Interviewer: The target is the ribonuclease P protein component from a Clostridiales bacterium.

Its sequence is MKINTIRENHLFTRTYKKGKTSVQKPLVVYFLKDSRRSTGLRVGLTVNKKLGGAVERNRVRRILREAFRTIVLAYPELQQSGGLMIIVARSAAFGSQVKTQDMTVALKRALENLGLV

The starting nanobody, numbered sequentially along the chain, is QVQLQESGGGLVQAGGSLKLSCTASGLTYLILGMGWFRQIARKKREFVASIFEGGGDINYLDSVKGRFIISRDDAKNTLYLQMNSLKPEDTAVYYCAASNRGYYITKESDFKYWGQGTQVTVSS

The predicted pose of the binder on its target:
Amino acid sequence: MKINTIRENHLFTRTYKKGKTSVQKPLVVYFLKDSRRSTGLRVGLTVNKKLGGAVERNRVRRILREAFRTIVLAYPELQQSGGLMIIVARSAAFGSQVKTQDMTVALKRALENLGLV
Amino acid sequence: QVQLQESGGGLVQAGGSLKLSCTASGLTYLILGMGWFRQIARKKREFVASIFEGGGDINYLDSVKGRFIISRDDAKNTLYLQMNSLKPEDTAVYYCAASNRGYYITKESDFKYWGQGTQVTVSS
């Protein structure tokens, strides 16, 4: 399954400023609906540089990516949601006990709160 | 629910300093951004400063840049405003505010939770 990503800095900025937000303990989701998009959902997965060293941030980024893939497999219609989504890991995601399953549950709840799944 | 409680206001001479504190309680994981607003008598409440969790995305009202320093201690759920070189124009009720929105939060509408306010009076 291919995930269409956000690459442009101005789209990150626009999504942060104008998107709807759903806050969970280990992550936050920003979603900016754009009904004019013909290609569906574009996603950015981010980790704050201040939350840990490079190894820890890469681990958390990998967990986020895997959690998102799990959700898309369970809810394939999510990729038809026209717009921009940013998923940001928070400090709670850096706990040694936090696994992909924990992030997947939090992500599902965030998306439910936004009406996307 | 999030509750905010300010402290540290008072009377100070022009040129002096005060440090305001604001402690958050309740479902504090909902807080992403925190900030300070102030209401000068007979005026609309105005933005003073904001800060994102982890100490990022700091914004200041132009007239307080270089004099006020916002900071937060996320472990203590506490927001601070160090106010230096105070002027009579800084006299106002200062409000702590918190947001469940992310970056670039400078408008009153970006903030969902509000404290009761603390008076700062700067004498000439």
């Amino acid at each position: 399954m291919k995930i269409n990503t956000i690459r442009e800095n101005h789209l990150f900025t626009r999504t942060y400023k104008k998107g709807k937000t759903s806050v969970q303990k280990p992550l936050v989701v920003y979603f900016l609906k754009d009904s004019r998009r013909s290609t569906g959902l574009r996603v950015g997965l981010t980790v704050n540089k201040k939350l840990g060293g490079a190894v820890e941030r890469n681990r958390v980024r990998r967990i986020l990516r895997e959690a998102f893939r799990t959700i898309v497999l369970a809810y394939p219609e999510l990729q038809q949601s026209g717009g921009l989504m940013i998923i940001v890991a928070r400090s709670a995601a850096f706990g040694s006990q936090v696994k992909t399953q924990d992030m997947t549950v939090a992500l599902k709840r965030a998306l439910e709160n936004l009406g996307l799944v | 629910q999030v509750q905010l409680q300010e402290s540290g206001g008072g009377l100070v001479q022009a040129g002096g300093s005060l440090k305001l504190s604001c402690t958050a309680s309740g479902l504090t994981y909902l807080i992403l951004g925190m900030g300070w607003f102030r209401q000068i008598a007979r005026k609309k409440r105005e933005f003073v400063a904001s800060i994102f969790e982890g100490g990022g995305d700091i914004n200041y009202l132009d007239s307080v840049k270089g004099r006020f320093i916002i900071s937060r201690d996320d472990a203590k759920n506490t927001l601070y405003l160090q106010m230096n070189s105070l002027k009579p124009e800084d006299t106002a009720v200062y409000y702590c505010a918190a947001s469940n929105r992310g970056y670039y939060i400078t408008k009153e509408s970006d903030f969902k939770y509000w404290g009761q306010g603390t008076q700062v009076t700067v004498s000439s």

Designer: All structures and binding effects here are a model's predictions, presumably reasonable guesses, and none is measured.

Interviewer: Would you expect L32→S, in CDR1, to loosen this binder's hold on the target?

Designer: Yes, the predicted hold is far looser. L32 rests against the target's V23 and V28, both on strands, and with serine the model cannot place the binder reliably. A small polar side chain probably leaves that hydrophobic patch uncovered.

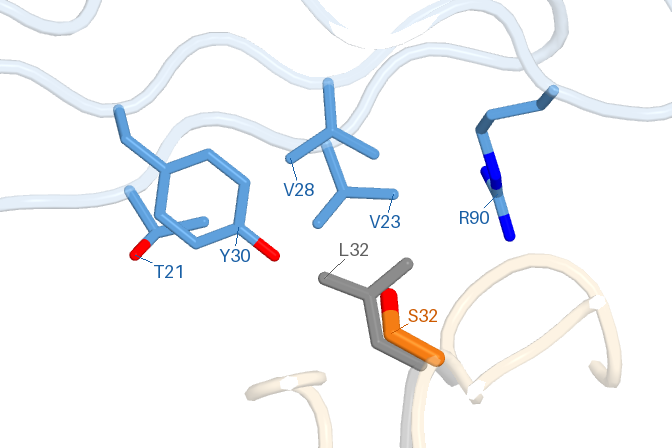
L32→S near target V23, V28 and R90, with the old side chain gray, the new one orange and target residues blue. Dashes in these pictures mark polar contacts in a single prediction; the text goes by what most predictions agree on, which may be fewer bonds.

Interviewer: Would I31→W, next door, make the binder better?

Designer: Probably not; it looks worse. I31 hydrogen-bonds to the target's R90 through its backbone. Tryptophan keeps no consistent contact, and the binder's Y29 also comes off target K25. The bulky ring may unsettle the loop.

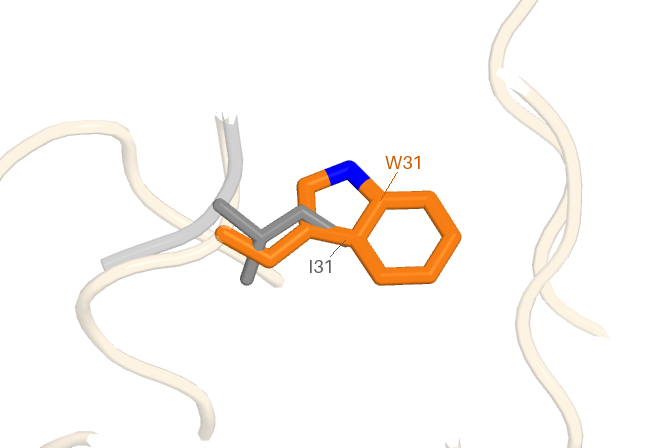
I31→W, with no target residue close enough to be drawn.

Interviewer: Would the G55→Q variant, in CDR2, be preferred over the reference, our best design so far?

Designer: No, they are predicted to bind about equally. G55 only grazes the target's K50, while glutamine forms a backbone hydrogen bond to it. That bond needs no particular side chain and brings no evident advantage, so glycine stays.

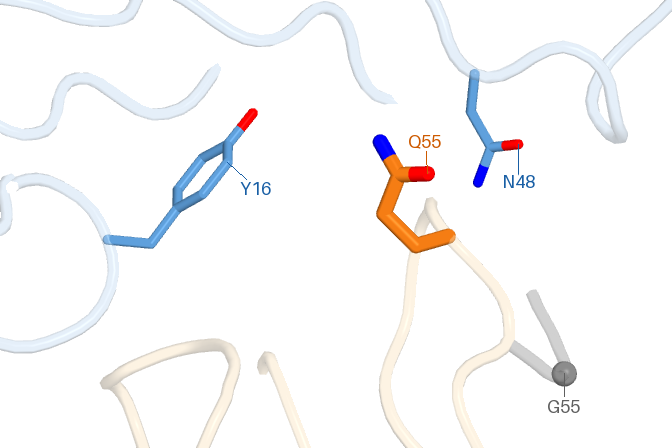
G55→Q near target Y16 and N48, with the old binder laid onto the new pose.

Interviewer: Does Y29→F together with F52→E cost us anything in binding?

Designer: Yes, the predicted loss is large. In CDR1, Y29 lies against target K25 and hydrogen-bonds to R90 through its backbone; in CDR2, F52 just brushes target Y30. The variant has no dependable pose. Losing a hydroxyl or swapping a ring for a charge could be responsible, and this design cannot separate them.

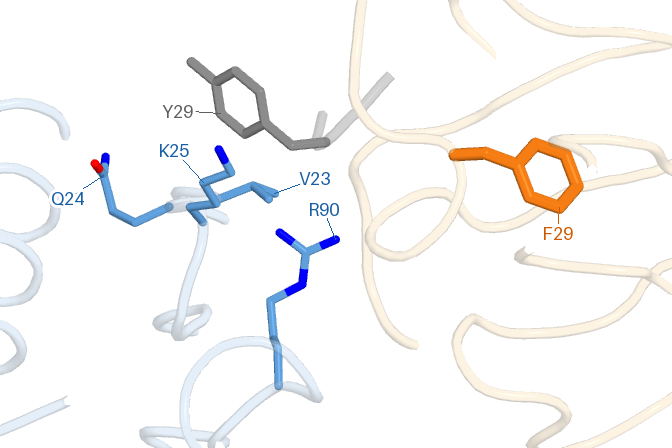
Y29→F near target V23, Q24, K25 and R90, with the variant laid onto the earlier design's pose.

Interviewer: Is binding lower or higher after G102→T and Y104→E in CDR3?

Designer: Lower, by the prediction. G102 scarcely meets target T21 and Y30, whereas threonine hydrogen-bonds to Y30 through backbone and side chain. Position 104 trades packing on target K17 for a salt bridge with it. The binder's L30 and Y103 also gain packing, on V23 and K17 respectively. These gains don't explain the decline, and neither replacement can be blamed alone.

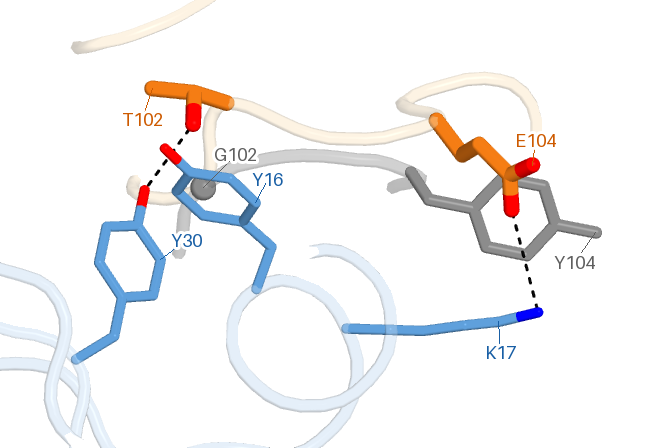
G102→T and Y104→E near target Y16, K17 and Y30.

Interviewer: Would you expect Y29→D to loosen the hold?

Designer: Yes, it is expected to loosen. The backbone bond to target R90 survives, and a salt bridge replaces the packing on K25. An exposed charge pair competes with water, so it may be worth less than a ring lying along the lysine's hydrocarbon stem.

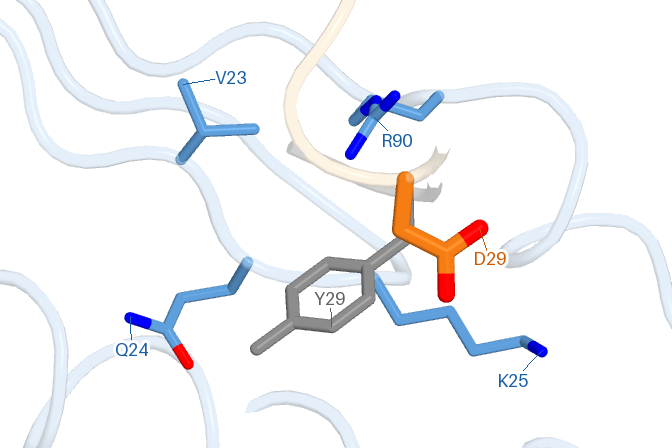
Y29→D near target V23, Q24, K25 and R90.

Interviewer: Would G54→E with G56→Q make the binder better?

Designer: Probably, yes. Both CDR2 glycines only skim target K50. Now E54 packs against the target's L51, in a helix, and Q56 hydrogen-bonds to its N48, in a loop. Longer side chains seem to reach surface that glycine cannot, though the credit belongs to the pair. This design becomes the reference.

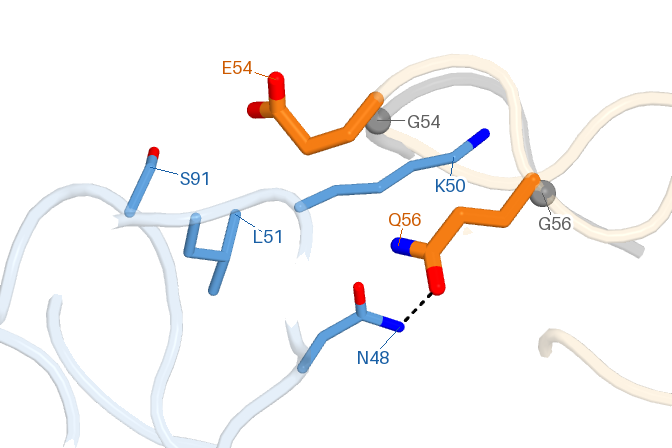
G54→E and G56→Q near target N48, K50, L51 and S91.

Interviewer: Would a variant with R101→H and Y104→I in CDR3 be preferred over this reference?

Designer: No, neither is predicted to bind clearly better. R101 hydrogen-bonds to the backbone of target K17, while histidine leans on T21 instead. Y104 covers target T13 and K17, and isoleucine finds no lasting contact. Either those original contacts are dispensable or the replacements offset each other. The reference stands.

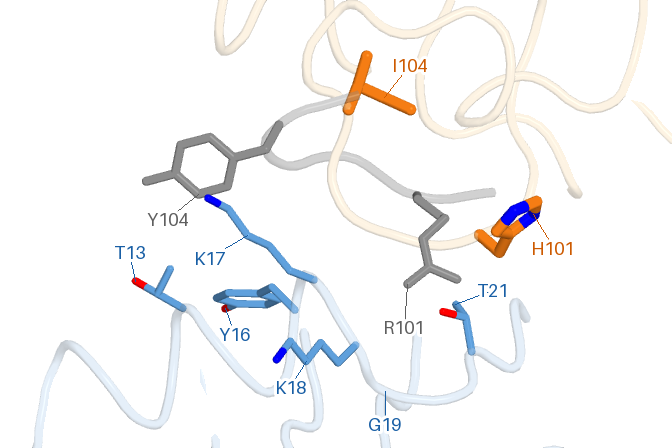
R101→H and Y104→I near target T13, K17, G19 and T21.

Interviewer: Does L32→I cost us anything in binding?

Designer: No, it gains predicted binding and becomes the reference. Leucine sits on target V23 and V28, and isoleucine on V23 and R90. CDR3 gains contacts too: N100 hydrogen-bonds to target T21, R101 packs against that threonine, and the G102 backbone bonds to target Y30. Isoleucine stays hydrophobic but branches nearer the backbone, which may seat both loops better.

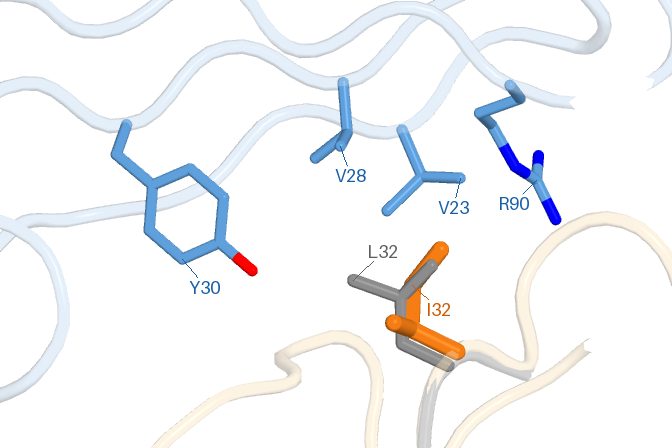
L32→I near target V23, V28, Y30 and R90.

Interviewer: Is binding lower or higher after the binder's L30→D, in CDR1?

Designer: Much lower in the model. Both leucine and aspartate make only glancing contact with target V23, but the binder's Y29 loses its packing on K25. Perhaps leucine supports the loop's shape, or a charge is unwelcome beside the valine. The direct contact hardly explains so large a drop.

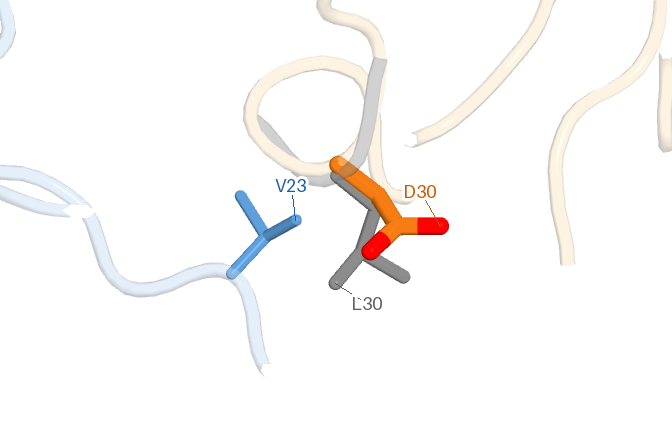
L30→D near target V23.

Interviewer: Would you expect I32→Q to loosen the hold?

Designer: Yes, the modelled hold weakens. Glutamine gives up isoleucine's packing on target V23 and R90, instead resting on V28 and hydrogen-bonding to Y30. The binder's Q56 also stops packing on N48, and G102 loses its backbone bond to target Y30. Together with serine, this suggests the site wants a hydrophobic side chain, with glutamine's length perhaps softening the loss.

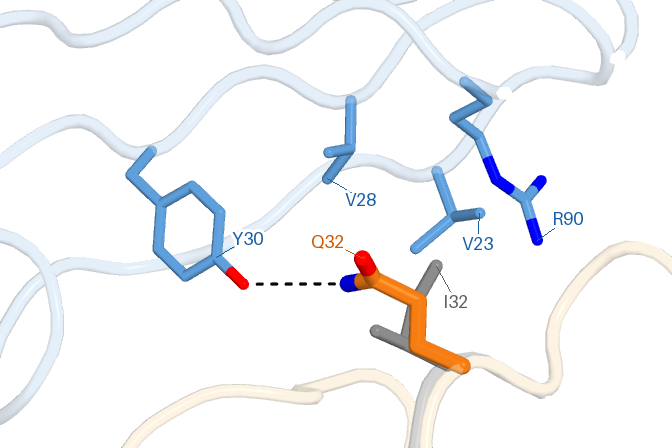
I32→Q near target V23, V28, Y30 and R90.

Interviewer: Would R101→Y with Y103→D make the binder better?

Designer: Probably not; it looks far worse. In the reference, R101 hydrogen-bonds to the backbone of target Y16, K17 and G19 and packs on T21, while Y103 lies against target Y16 and Y30. With both replaced, no reliable complex emerges. Since a design with histidine at 101 fared about the same as its reference, I suspect the lost ring at 103, but nothing isolates it.

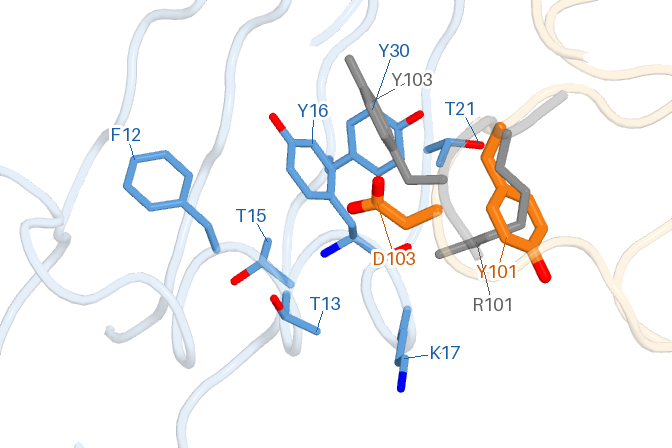
R101→Y and Y103→D near target Y16, K17, T21 and Y30, with the variant laid onto the earlier design's pose.

Interviewer: Would Y29→D, now made on the current reference, be preferred for engaging the target?

Designer: No, the reference is predicted to bind far better. Here Y29 packs on target Q24 as well as K25. Aspartate keeps only the backbone bond to R90, without the earlier salt bridge. Having more packing to lose and no charge pair in return may explain the steeper fall.

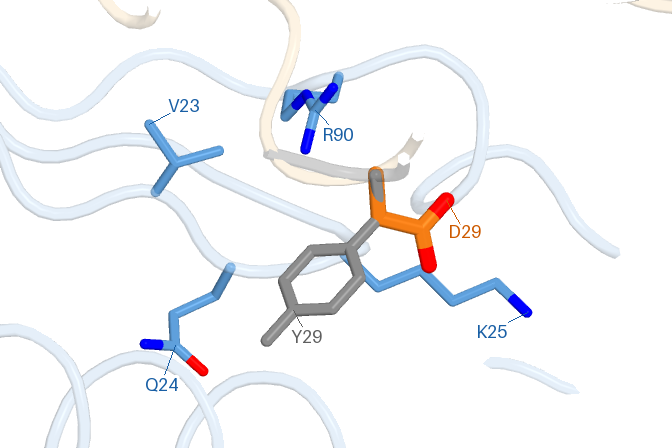
Y29→D near target V23, Q24, K25 and R90.

Interviewer: Does F52→H cost us anything in binding?

Designer: No, computed binding improves, and this becomes the reference. Neither ring touches the target consistently. Elsewhere, the binder's I32 adds packing on target V28, while Y29 loses Q24. The benefit is presumably indirect, perhaps through how the loops settle; the contacts don't establish why.

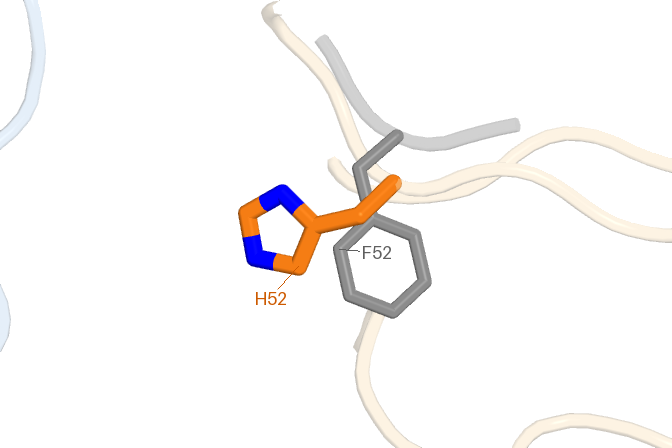
F52→H, with no target residue close enough to be drawn.

Interviewer: Is binding lower or higher after K107→S in CDR3?

Designer: Neither; the prediction is essentially the same. Lysine and serine both lack a stable contact with the target, which probably explains why removing the charge matters little. K107 stays.

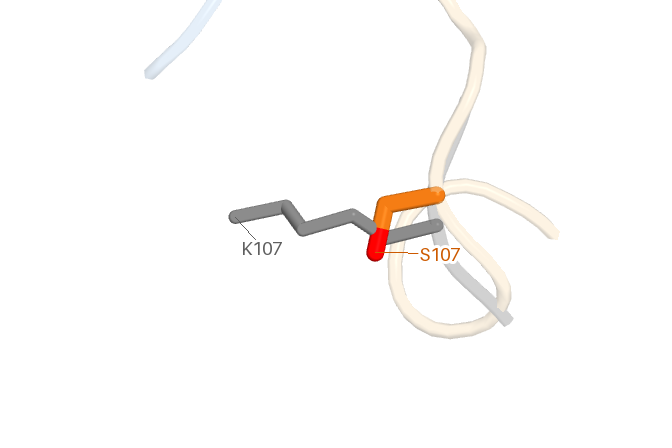
K107→S, with no target residue close enough to be drawn.

Interviewer: Which design comes out best overall?

Designer: The one carrying L32→I, F52→H, G54→E and G56→Q. It is predicted to bind far better than the start, and the model is confident of its interface.

Its sequence is QVQLQESGGGLVQAGGSLKLSCTASGLTYLIIGMGWFRQIARKKREFVASIHEEGQDINYLDSVKGRFIISRDDAKNTLYLQMNSLKPEDTAVYYCAASNRGYYITKESDFKYWGQGTQVTVSS

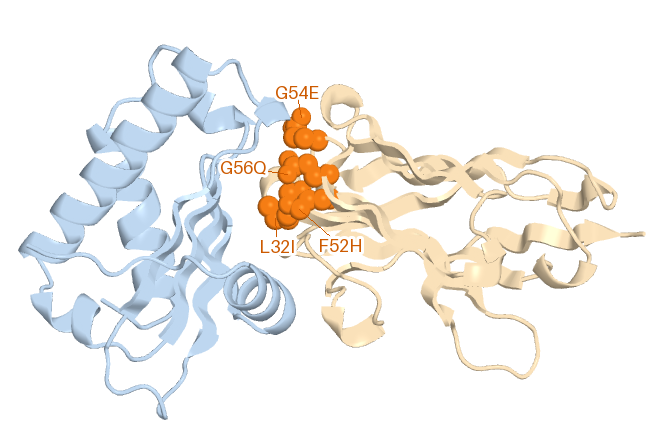
The whole final complex, with the target pale blue, the binder pale orange and side chains that differ from the start as orange spheres.

Interviewer: What does this target want from a binder?

Designer: In CDR1, the predictions favor a hydrophobic side chain at 32, with isoleucine the best tried, against target V23, V28 and R90. They favor tyrosine at 29 along target K25, leucine at 30 and isoleucine at 31. The backbones of 29 and 31 bond to R90, which also forms a salt bridge with the binder's E53, a position left untested.

In CDR2, they favor histidine at 52 and the pairing of E54 and Q56, which reach target L51 and N48. Glycine suffices at 55, bonding to K50 through its backbone.

In CDR3, the favored design has N100 hydrogen-bonding to target T21, R101 to the backbone of Y16, K17 and G19, and G102 to Y30. The aromatic rings of Y103 and Y104 lie on the helix around target Y16. Evidence here comes from paired replacements, and 101 and 104 appear to allow some variation.

The predictions argue against polar side chains at 32, tryptophan at 31 and aspartate at 29 or 30. They also discourage trading aromatic packing for a charge: the designs that gain a salt bridge to target K17 or K25 this way are both predicted to bind worse.